# Reshaping a nanobody against a tetrahydromethanopterin synthesis protein

The nanobody covers a patch where a helical stretch, neighbouring strands and several loops meet on a tetrahydromethanopterin synthesis protein from Pseudomonadota. All structures and binding effects here are computed rather than measured.

Target: MPLIHECVVTTLSPEGRPHIAPLGLIEEHGFWIAAPFRPSSTLFNLTHNPKATASFTDDARIFAGLVAGQRNWPLTDIEGWPAPRLSAALAHAELIVARVEEHELRPRFFCRVRRIESHRAFLGMNRARAAVLEAAILATRLDMLPREKIESELAYLQIAIDKTAGDAEREAWNMVMEKIDAYKERAEKCASR

Starting nanobody: EVQLVESGGGLVQAGGSLRLSCAASGSNSRSFIYRWYRQAPGKQRELVASISRYGSTGYVDSVKGRFTISRDNAENTLYLQMNSLKPEDTAVYYCWDFDLGGEPQSYWGQGTQVTVSS

A model of the two together, with the target as the first chain:
């Protein structure tokens, strides 16, 4: 199984409007592969603009916020490159589409990495940030798993929050929990009809 | 190497129509994205329309509903149907290709003049 970089990818509309989304970039044979689902803004943008930016951040609030529908995160322009990075990025990678493999649901965009630049130090792993990332992933798959399994996974992840979270990590956790609670509420309404 | 040649420009009265064509040549051309740009006198070149190899399209607001971009992948040809033309549409129109046939890179056509008279 190839390595996957969990990052935030900036793509551009044909007019140059940025859109950011969380995306796992698959590292295979010297390419970083973006495989957005059909339909998505990321897919539309990549079919109309071949240059993108991957941002690597340790700020769990950005991942949690994006899953919860908040897209207004500060962006910083990159000199000589059209797609901005997250201002919070520890590092960024500049991506150019070089090849596309067709797929009904998830076309694969093979990107060359033009340049990687670091901006701030990585100060080490934090279990609460990892737990928020895992919870955010669960929040995108709520219709694929039994409720009991989701709640069991979240109970385990809560331990990392309780033991190692600062204020930012707790804020991020709460954003994800609000999304999960909203899903449960909608599911109960649909089941009672 | 990809070479792009525009045609179909000319003088037309307001409310009229023109169809621009752009022929792409090169034995290894594999267009990923086609676009039309335009540049009016004294202004910067601006996007008009974009079409992916899947046929999805994008337009700037000022031309939506009036212009239609299309492509013929078998003939390596890009089109722009321009209807309900306005004097503000007067510009040199350029086709643009982002091509994957060799190193990923863009190519520009030479441009074709469109003049819309009142």
């Amino acid at each position: 199984m190839p390595l996957i970089h969990e990052c935030v990818v900036t793509t551009l509309s044909p007019e140059g409007r940025p859109h950011i989304a969380p995306l796992g970039l698959i590292e295979e044979h010297g390419f970083w592969i973006a495989a957005p689902f059909r339909p998505s803004s990321t897919l539309f943008n990549l079919t109309h603009n071949p240059k993108a930016t991957a941002s690597f951040t340790d700020d769990a609030r950005i991942f949690a916020g994006l899953v919860a529908g908040q897209r207004n995160w500060p962006l910083t322009d990159i000199e000589g490159w059209p797609a901005p990075r997250l201002s919070a990025a520890l590092a960024h990678a500049e991506l150019i589409v070089a090849r596309v493999e067709e797929h009904e649901l998830r076309p694969r965009f093979f990107c060359r990495v033009r340049r990687i630049e670091s901006h701030r130090a990585f100060l080490g792993m934090n279990r609460a940030r990892a737990a928020v990332l895992e919870a955010a992933i669960l929040a995108t798959r709520l219709d694929m798993l039994p409720r009991e399994k989701i709640e069991s996974e979240l109970a385990y992840l809560q331990i990392a929050i309780d033991k190692t979270a600062g204020d930012a990590e707790r804020e991020a956790w709460n954003m994800v929990m609000e999304k999960i609670d909203a899903y449960k509420e909608r599911a109960e309404k649909c089941a009672s009809r | 190497e990809v070479q792009l040649v525009e045609s179909g420009g000319g003088l037309v009265q307001a409310g009229g129509s023109l169809r621009l064509s752009c022929a792409a040549s090169g034995s290894n051309s594999r267009s990923f994205i086609y676009r039309w740009y335009r540049q009016a006198p004294g202004k910067q070149r601006e996007l008009v329309a974009s079409i992916s190899r899947y046929g999805s399209t994008g337009y700037v607001d000022s031309v939506k509903g009036r212009f239609t971009i299309s492509r013929d992948n078998a003939e390596n040809t890009l089109y722009l149907q321009m209807n309900s033309l306005k004097p503000e549409d007067t510009a040199v129109y350029y086709c643009w290709d982002f091509d994957l046939g060799g190193e990923p890179q863009s190519y520009w056509g030479q441009g074709t003049q469109v003049t819309v008279s009142s």

Numbering is sequential along each chain and follows no antibody scheme. The binder's CDR1 and CDR2 gather around the target's helical Thr47 and His48, while CDR3 lies against the strands near Ala98. Each variant is compared with the parent sequence, the best design up to that point.

## F32W

The binder's Phe32, in CDR1, rests on the target's Val97, Val100 and Phe109. With F32W, predicted binding is about equal to that of the parent sequence, which stays.

The tryptophan keeps Val100 and Phe109, adds Thr47 and hydrogen-bonds to the Leu46 backbone. However, it gives up Val97, and the binder loses its contact with Glu15 and its salt bridge to Glu102. Gains and losses may cancel.

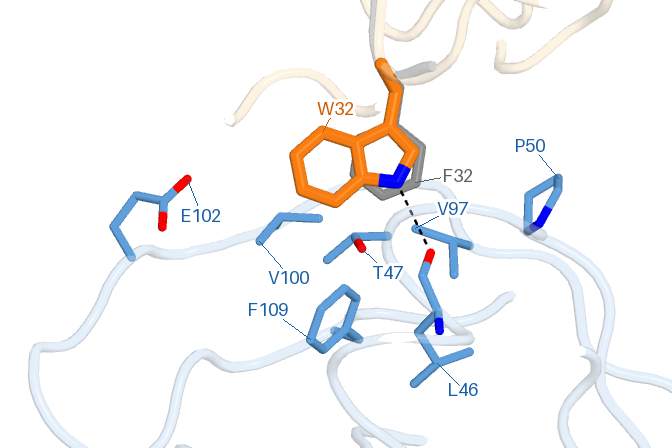
F32W near the target's Leu46, Val100 and Phe109, with the old side chain gray, the new one orange and target residues blue. In every panel, a dashed line is a polar contact in that particular model; the discussion ignores those that don't recur across predictions.

## R53T

Arg53 in CDR2 forms that salt bridge to the target's Glu102. R53T is expected to lower affinity sharply and is dropped.

No reliable pose emerges. Since F32W tolerates losing the same bridge, charge is probably not the whole explanation; threonine may be too short to offer other contacts.

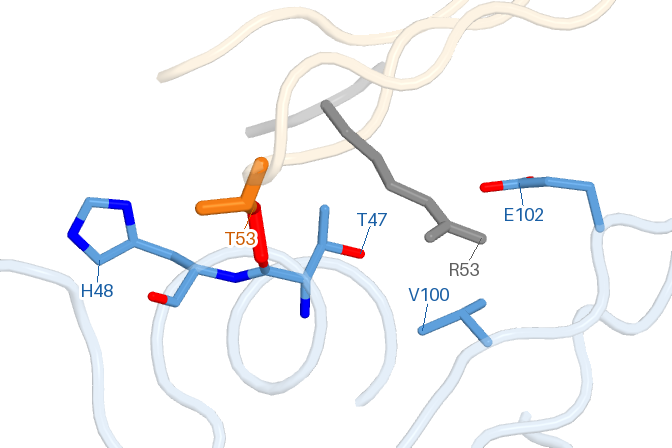
R53T beside the target's Thr47, Val100 and Glu102.

## I33V and S52N

Ile33 in CDR1 lies along the target from Thr47 to Pro50, and Ser52 in CDR2 touches Thr47. The variant carrying I33V and S52N is predicted to bind much more tightly and becomes the parent sequence.

Asn52 hydrogen-bonds to both the side chain and backbone of Thr47 and sits against His48. Val33 only grazes the target, while the binder's Phe32 gains Thr47 and Pro50. A contact with Pro14 and a backbone hydrogen bond to His48 disappear. The amide's reach and the trimmed side chain could both help, but their contributions cannot be separated.

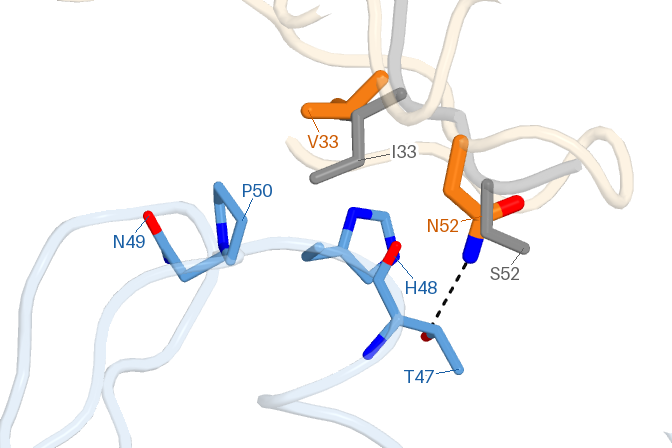
I33V and S52N along the target's Thr47, His48, Asn49 and Pro50.

## F32L

The binder's Phe32 now spans the target's Thr47, Pro50, Val97, Val100 and Phe109. The modelled interface for F32L is far worse, so phenylalanine stays.

Leucine no longer reaches Val100 or Phe109, and CDR2 loses hydrogen bonds to Thr47 and His48. This hydrophobic patch seems to need the breadth of an aromatic ring.

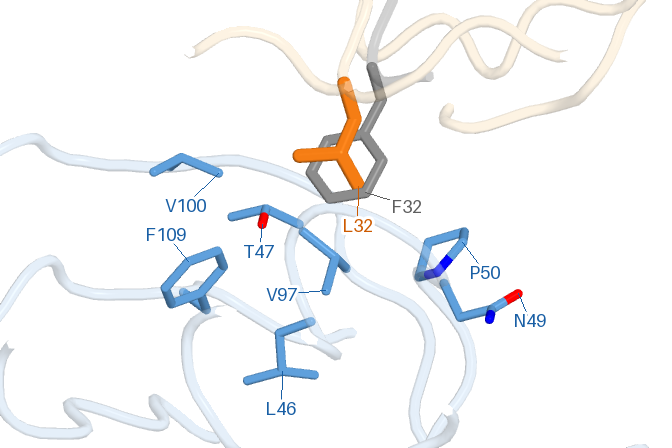
F32L among the target's Thr47, Pro50, Val97, Val100 and Phe109.

## N52T

The binder's Asn52 hydrogen-bonds to the target's Thr47 and touches His48. N52T is expected to cost much affinity and is set aside.

The complex cannot be placed with confidence. Threonine's hydroxyl, like serine's, may sit too near its own backbone to replace the amide.

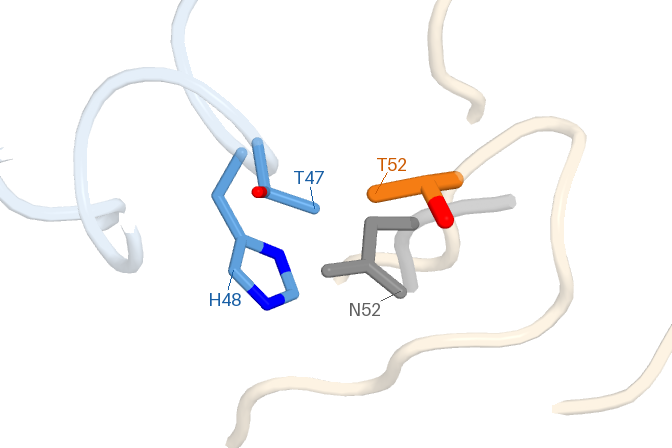
N52T facing the target's Thr47 and His48.

## F32E and N52Y

F32E changes the binder's ring over the hydrophobic patch, and N52Y its amide against the target's Thr47. Together they are predicted to bind far more weakly, and neither is kept.

There is no dependable pose. Burying a carboxylate would be costly, and tyrosine could crowd the helix; either might be responsible.

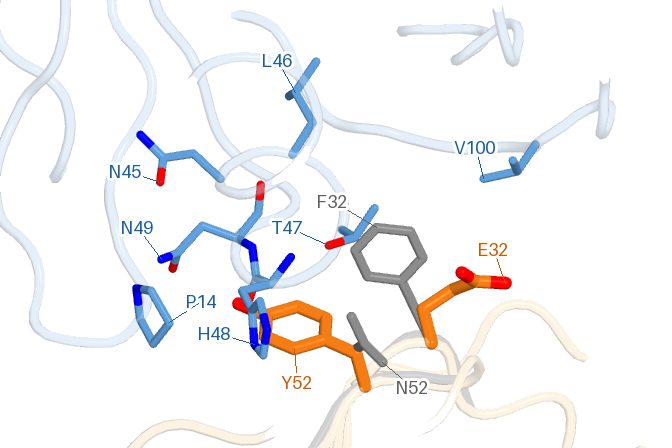
F32E and N52Y laid onto the earlier design's pose, near the target's Thr47, His48 and Val100.

## R35Q

Arg35 in CDR1 hydrogen-bonds to the target's His48 backbone and to Asn49. Predicted binding for R35Q falls far below that of the parent sequence, so arginine remains.

The model finds no convincing arrangement. Glutamine is shorter and uncharged, and probably cannot reach both partners at the end of the helix.

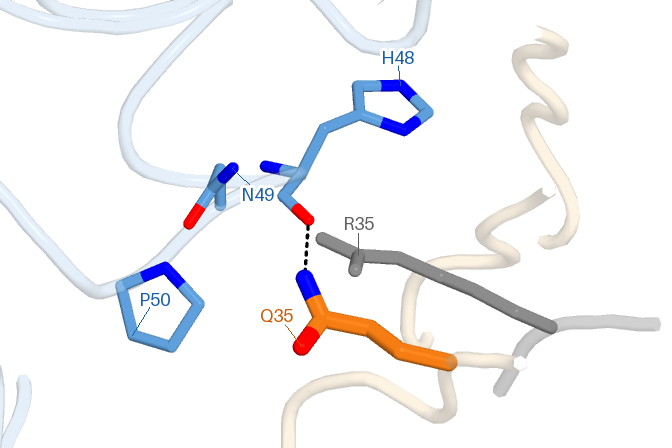
R35Q near the target's His48, Asn49 and Pro50.

## Y54H

Tyr54 in CDR2 leans on the target's Thr47 and Glu102 and hydrogen-bonds to the latter. Y54H is expected to weaken binding greatly and is discarded.

The pose becomes uncertain. Histidine plausibly lacks the length to cover Thr47 while reaching the carboxylate.

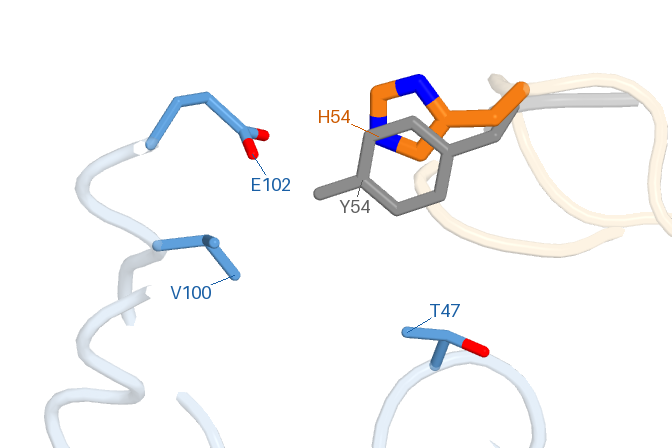
Y54H laid onto the earlier design's pose, with the target's Thr47, Val100 and Glu102.

## R53L

In the current parent sequence, the binder's Arg53 only brushes the target's Val100 and Glu102. The R53L variant is predicted to bind more tightly and is carried forward.

Leucine settles against Thr47. The binder's Phe32 gains Leu46, Val33 closes on His48 and Ser56 regains its backbone hydrogen bond to His48, although Asn52 loses its bond to the Thr47 backbone. With the salt bridge already gone, nonpolar packing seems more useful than charge. Leucine reaches farther than threonine, though R53T was made in a different background.

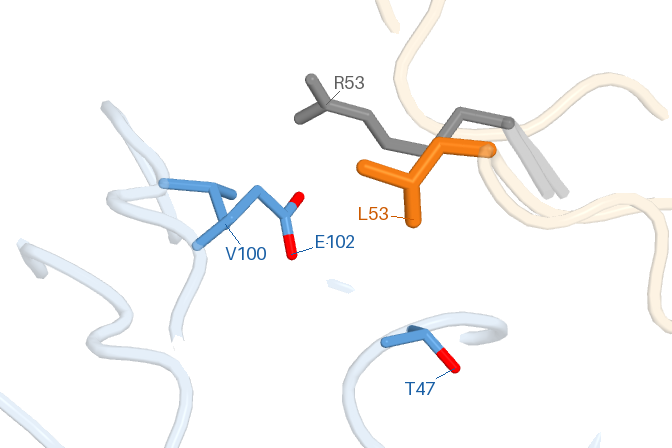
R53L beside the target's Thr47, Val100 and Glu102.

## Y59H and P104D

Tyr59 in CDR2 scarcely meets the target's Glu15, while Pro104 in CDR3 rests on Ala98 and Arg112. With Y59H and P104D, the computed interface is much poorer, and both are dropped.

His59 remains marginal, Asp104 makes no lasting contact, and the binder's Glu103 loses its salt bridge to Arg112. Proline may hold CDR3 in shape, though neither mutation is tested alone.

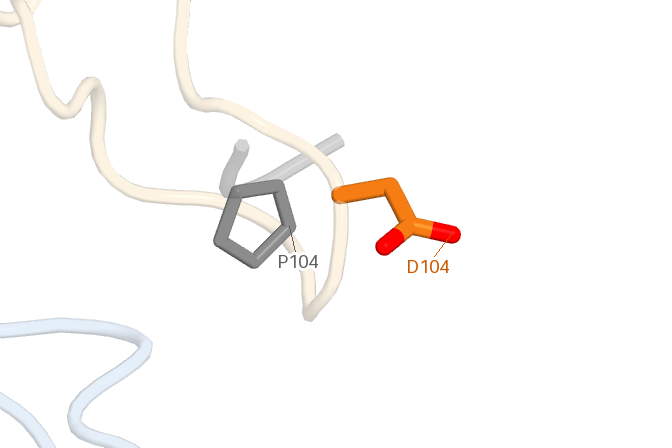
P104D, with the old binder laid onto the new pose and no target residue close enough to draw.

## V33S and F98I

The binder's Val33 touches the target's His48, and Phe98 in CDR3 lies on Pro50 and Ile96. V33S with F98I is expected to reduce affinity steeply, leaving the parent sequence in place.

No trustworthy pose results. Both mutations remove nonpolar surface, which could loosen the fit around His48 and Pro50.

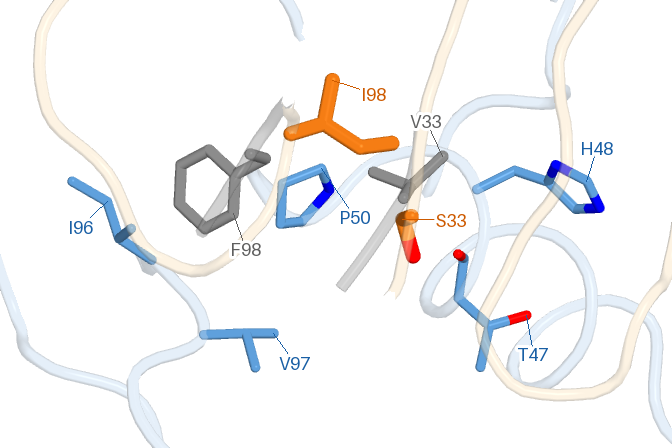
V33S and F98I laid onto the earlier design's pose, near the target's His48, Pro50 and Ile96.

## F98V and L100F

In CDR3, Phe98 covers the target's Pro50 and Ile96, and Leu100 meets Ala98. The variant with F98V and L100F is predicted to bind far less tightly and is not retained.

Its placement is unresolved. A ring at binder position 100 may not replace one lost at 98, or may itself crowd the strand.

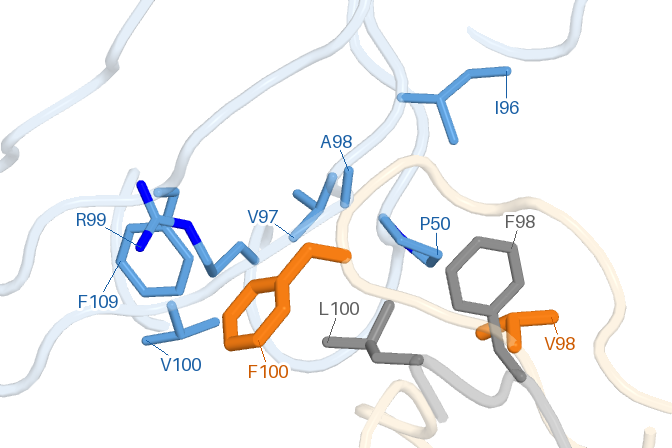
F98V and L100F laid onto the earlier design's pose, over the target's Pro50, Ile96 and Ala98.

## V33Q and Y54L

The binder's Val33 sits against the target's His48, while Tyr54 links Thr47 and Glu102. Modelled binding with V33Q and Y54L is far worse, so neither survives.

Again the pose is unreliable. Leucine cannot hydrogen-bond to Glu102, and glutamine may be too long for its space, but the blame cannot be divided.

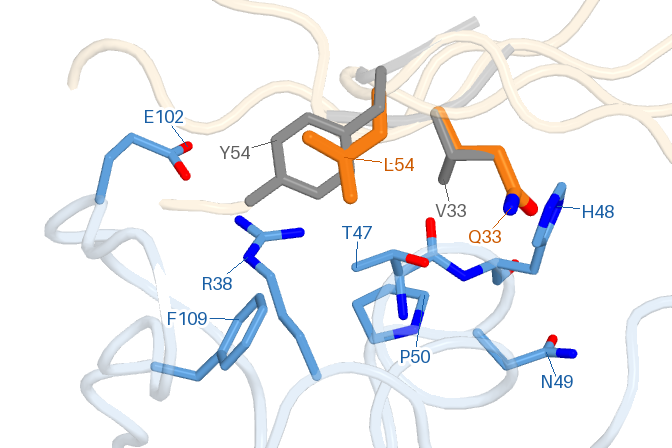
V33Q and Y54L laid onto the earlier design's pose, by the target's Thr47, His48 and Glu102.

## S56E

Ser56 in CDR2 hydrogen-bonds through its backbone to the target's His48. S56E is expected to raise affinity and joins the parent sequence.

Glutamate preserves that bond and extends onto Phe44. The binder's Tyr54 gains Arg38, while Phe98 lets go of Ile96. No new salt bridge appears, so the benefit may come from the longer side chain's packing.

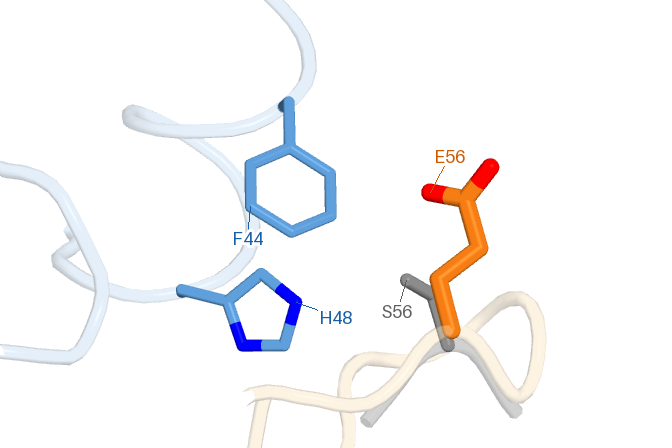
S56E next to the target's Phe44 and His48.

## F32Y

The binder's Phe32 now contacts the target's Leu46, Thr47, Pro50, Val97, Val100 and Phe109. F32Y is predicted to bind about as well as the parent sequence, which is retained.

Tyrosine keeps these contacts and hydrogen-bonds to the Leu46 backbone. As with tryptophan, that bond brings no clear gain, perhaps because it only repays the cost of burying a polar group.

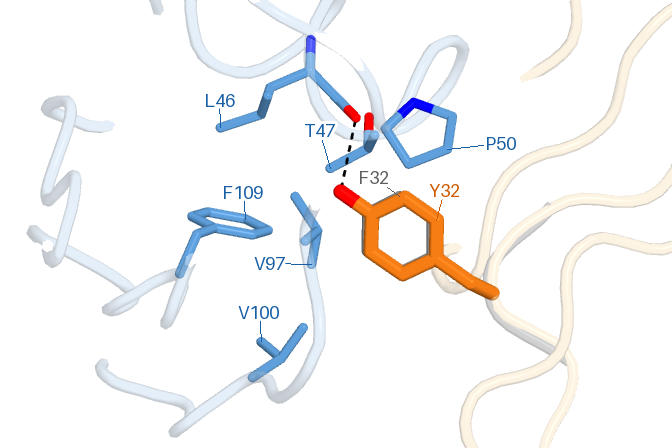
F32Y among the target's Leu46, Thr47, Pro50, Val97, Val100 and Phe109.

## V33K and G58A

The binder's Val33 contacts the target's His48, and Gly58 in CDR2 skims Pro14 and His48. The predicted interface with V33K and G58A is far worse, and both are discarded.

No credible pose is found. Lysine would bring a long, charged chain into close quarters, and even alanine's methyl might obstruct the approach. The effects are not separable.

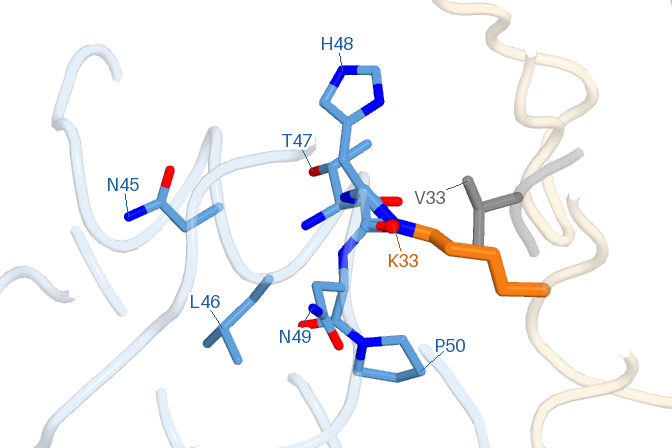
V33K beside the target's Thr47, His48, Asn49 and Pro50.

## What the target wants

The best design carries I33V, S52N, R53L and S56E. It is predicted to bind far better than the starting nanobody, with a confidently modelled interface.

Final nanobody: EVQLVESGGGLVQAGGSLRLSCAASGSNSRSFVYRWYRQAPGKQRELVASINLYGETGYVDSVKGRFTISRDNAENTLYLQMNSLKPEDTAVYYCWDFDLGGEPQSYWGQGTQVTVSS

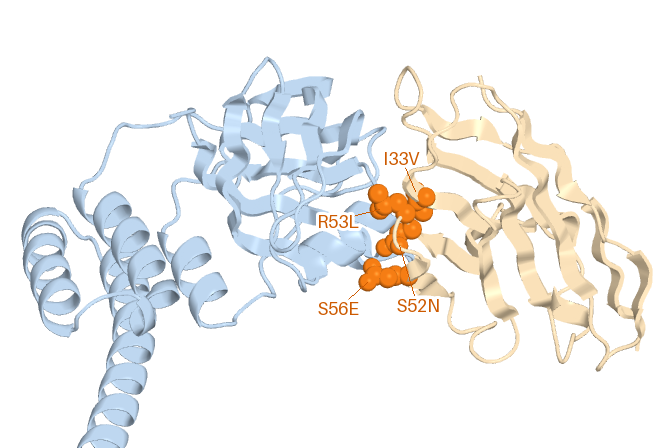
The final complex, with the target pale blue, the binder pale orange and side chains that differ from the start as orange spheres.

The predictions favor a polar grip on the target's Thr47, His48 and Asn49, supplied by the binder's Arg35, Ser50, Asn52 and the backbone of residue 56. Beside it, binder position 32 needs an aromatic ring reaching the target's Val100 and Phe109; phenylalanine, tyrosine and tryptophan all serve. Tyrosine is preferred at 54, where it hydrogen-bonds to the target's Arg38 and Glu102. Leucine at 53 and glutamate at 56 add packing against Thr47 and Phe44, respectively.

Evidence from paired mutations more tentatively favors a small nonpolar residue at binder position 33, phenylalanine at 98 over the target's Pro50, and proline at 104 beside Glu103's salt bridge to the target's Arg112. The predictions argue against leucine at 32, threonine at 52 or 53, and shortening Arg35 or Tyr54. Polar or charged residues at 33 also look risky, though they appear only alongside other mutations.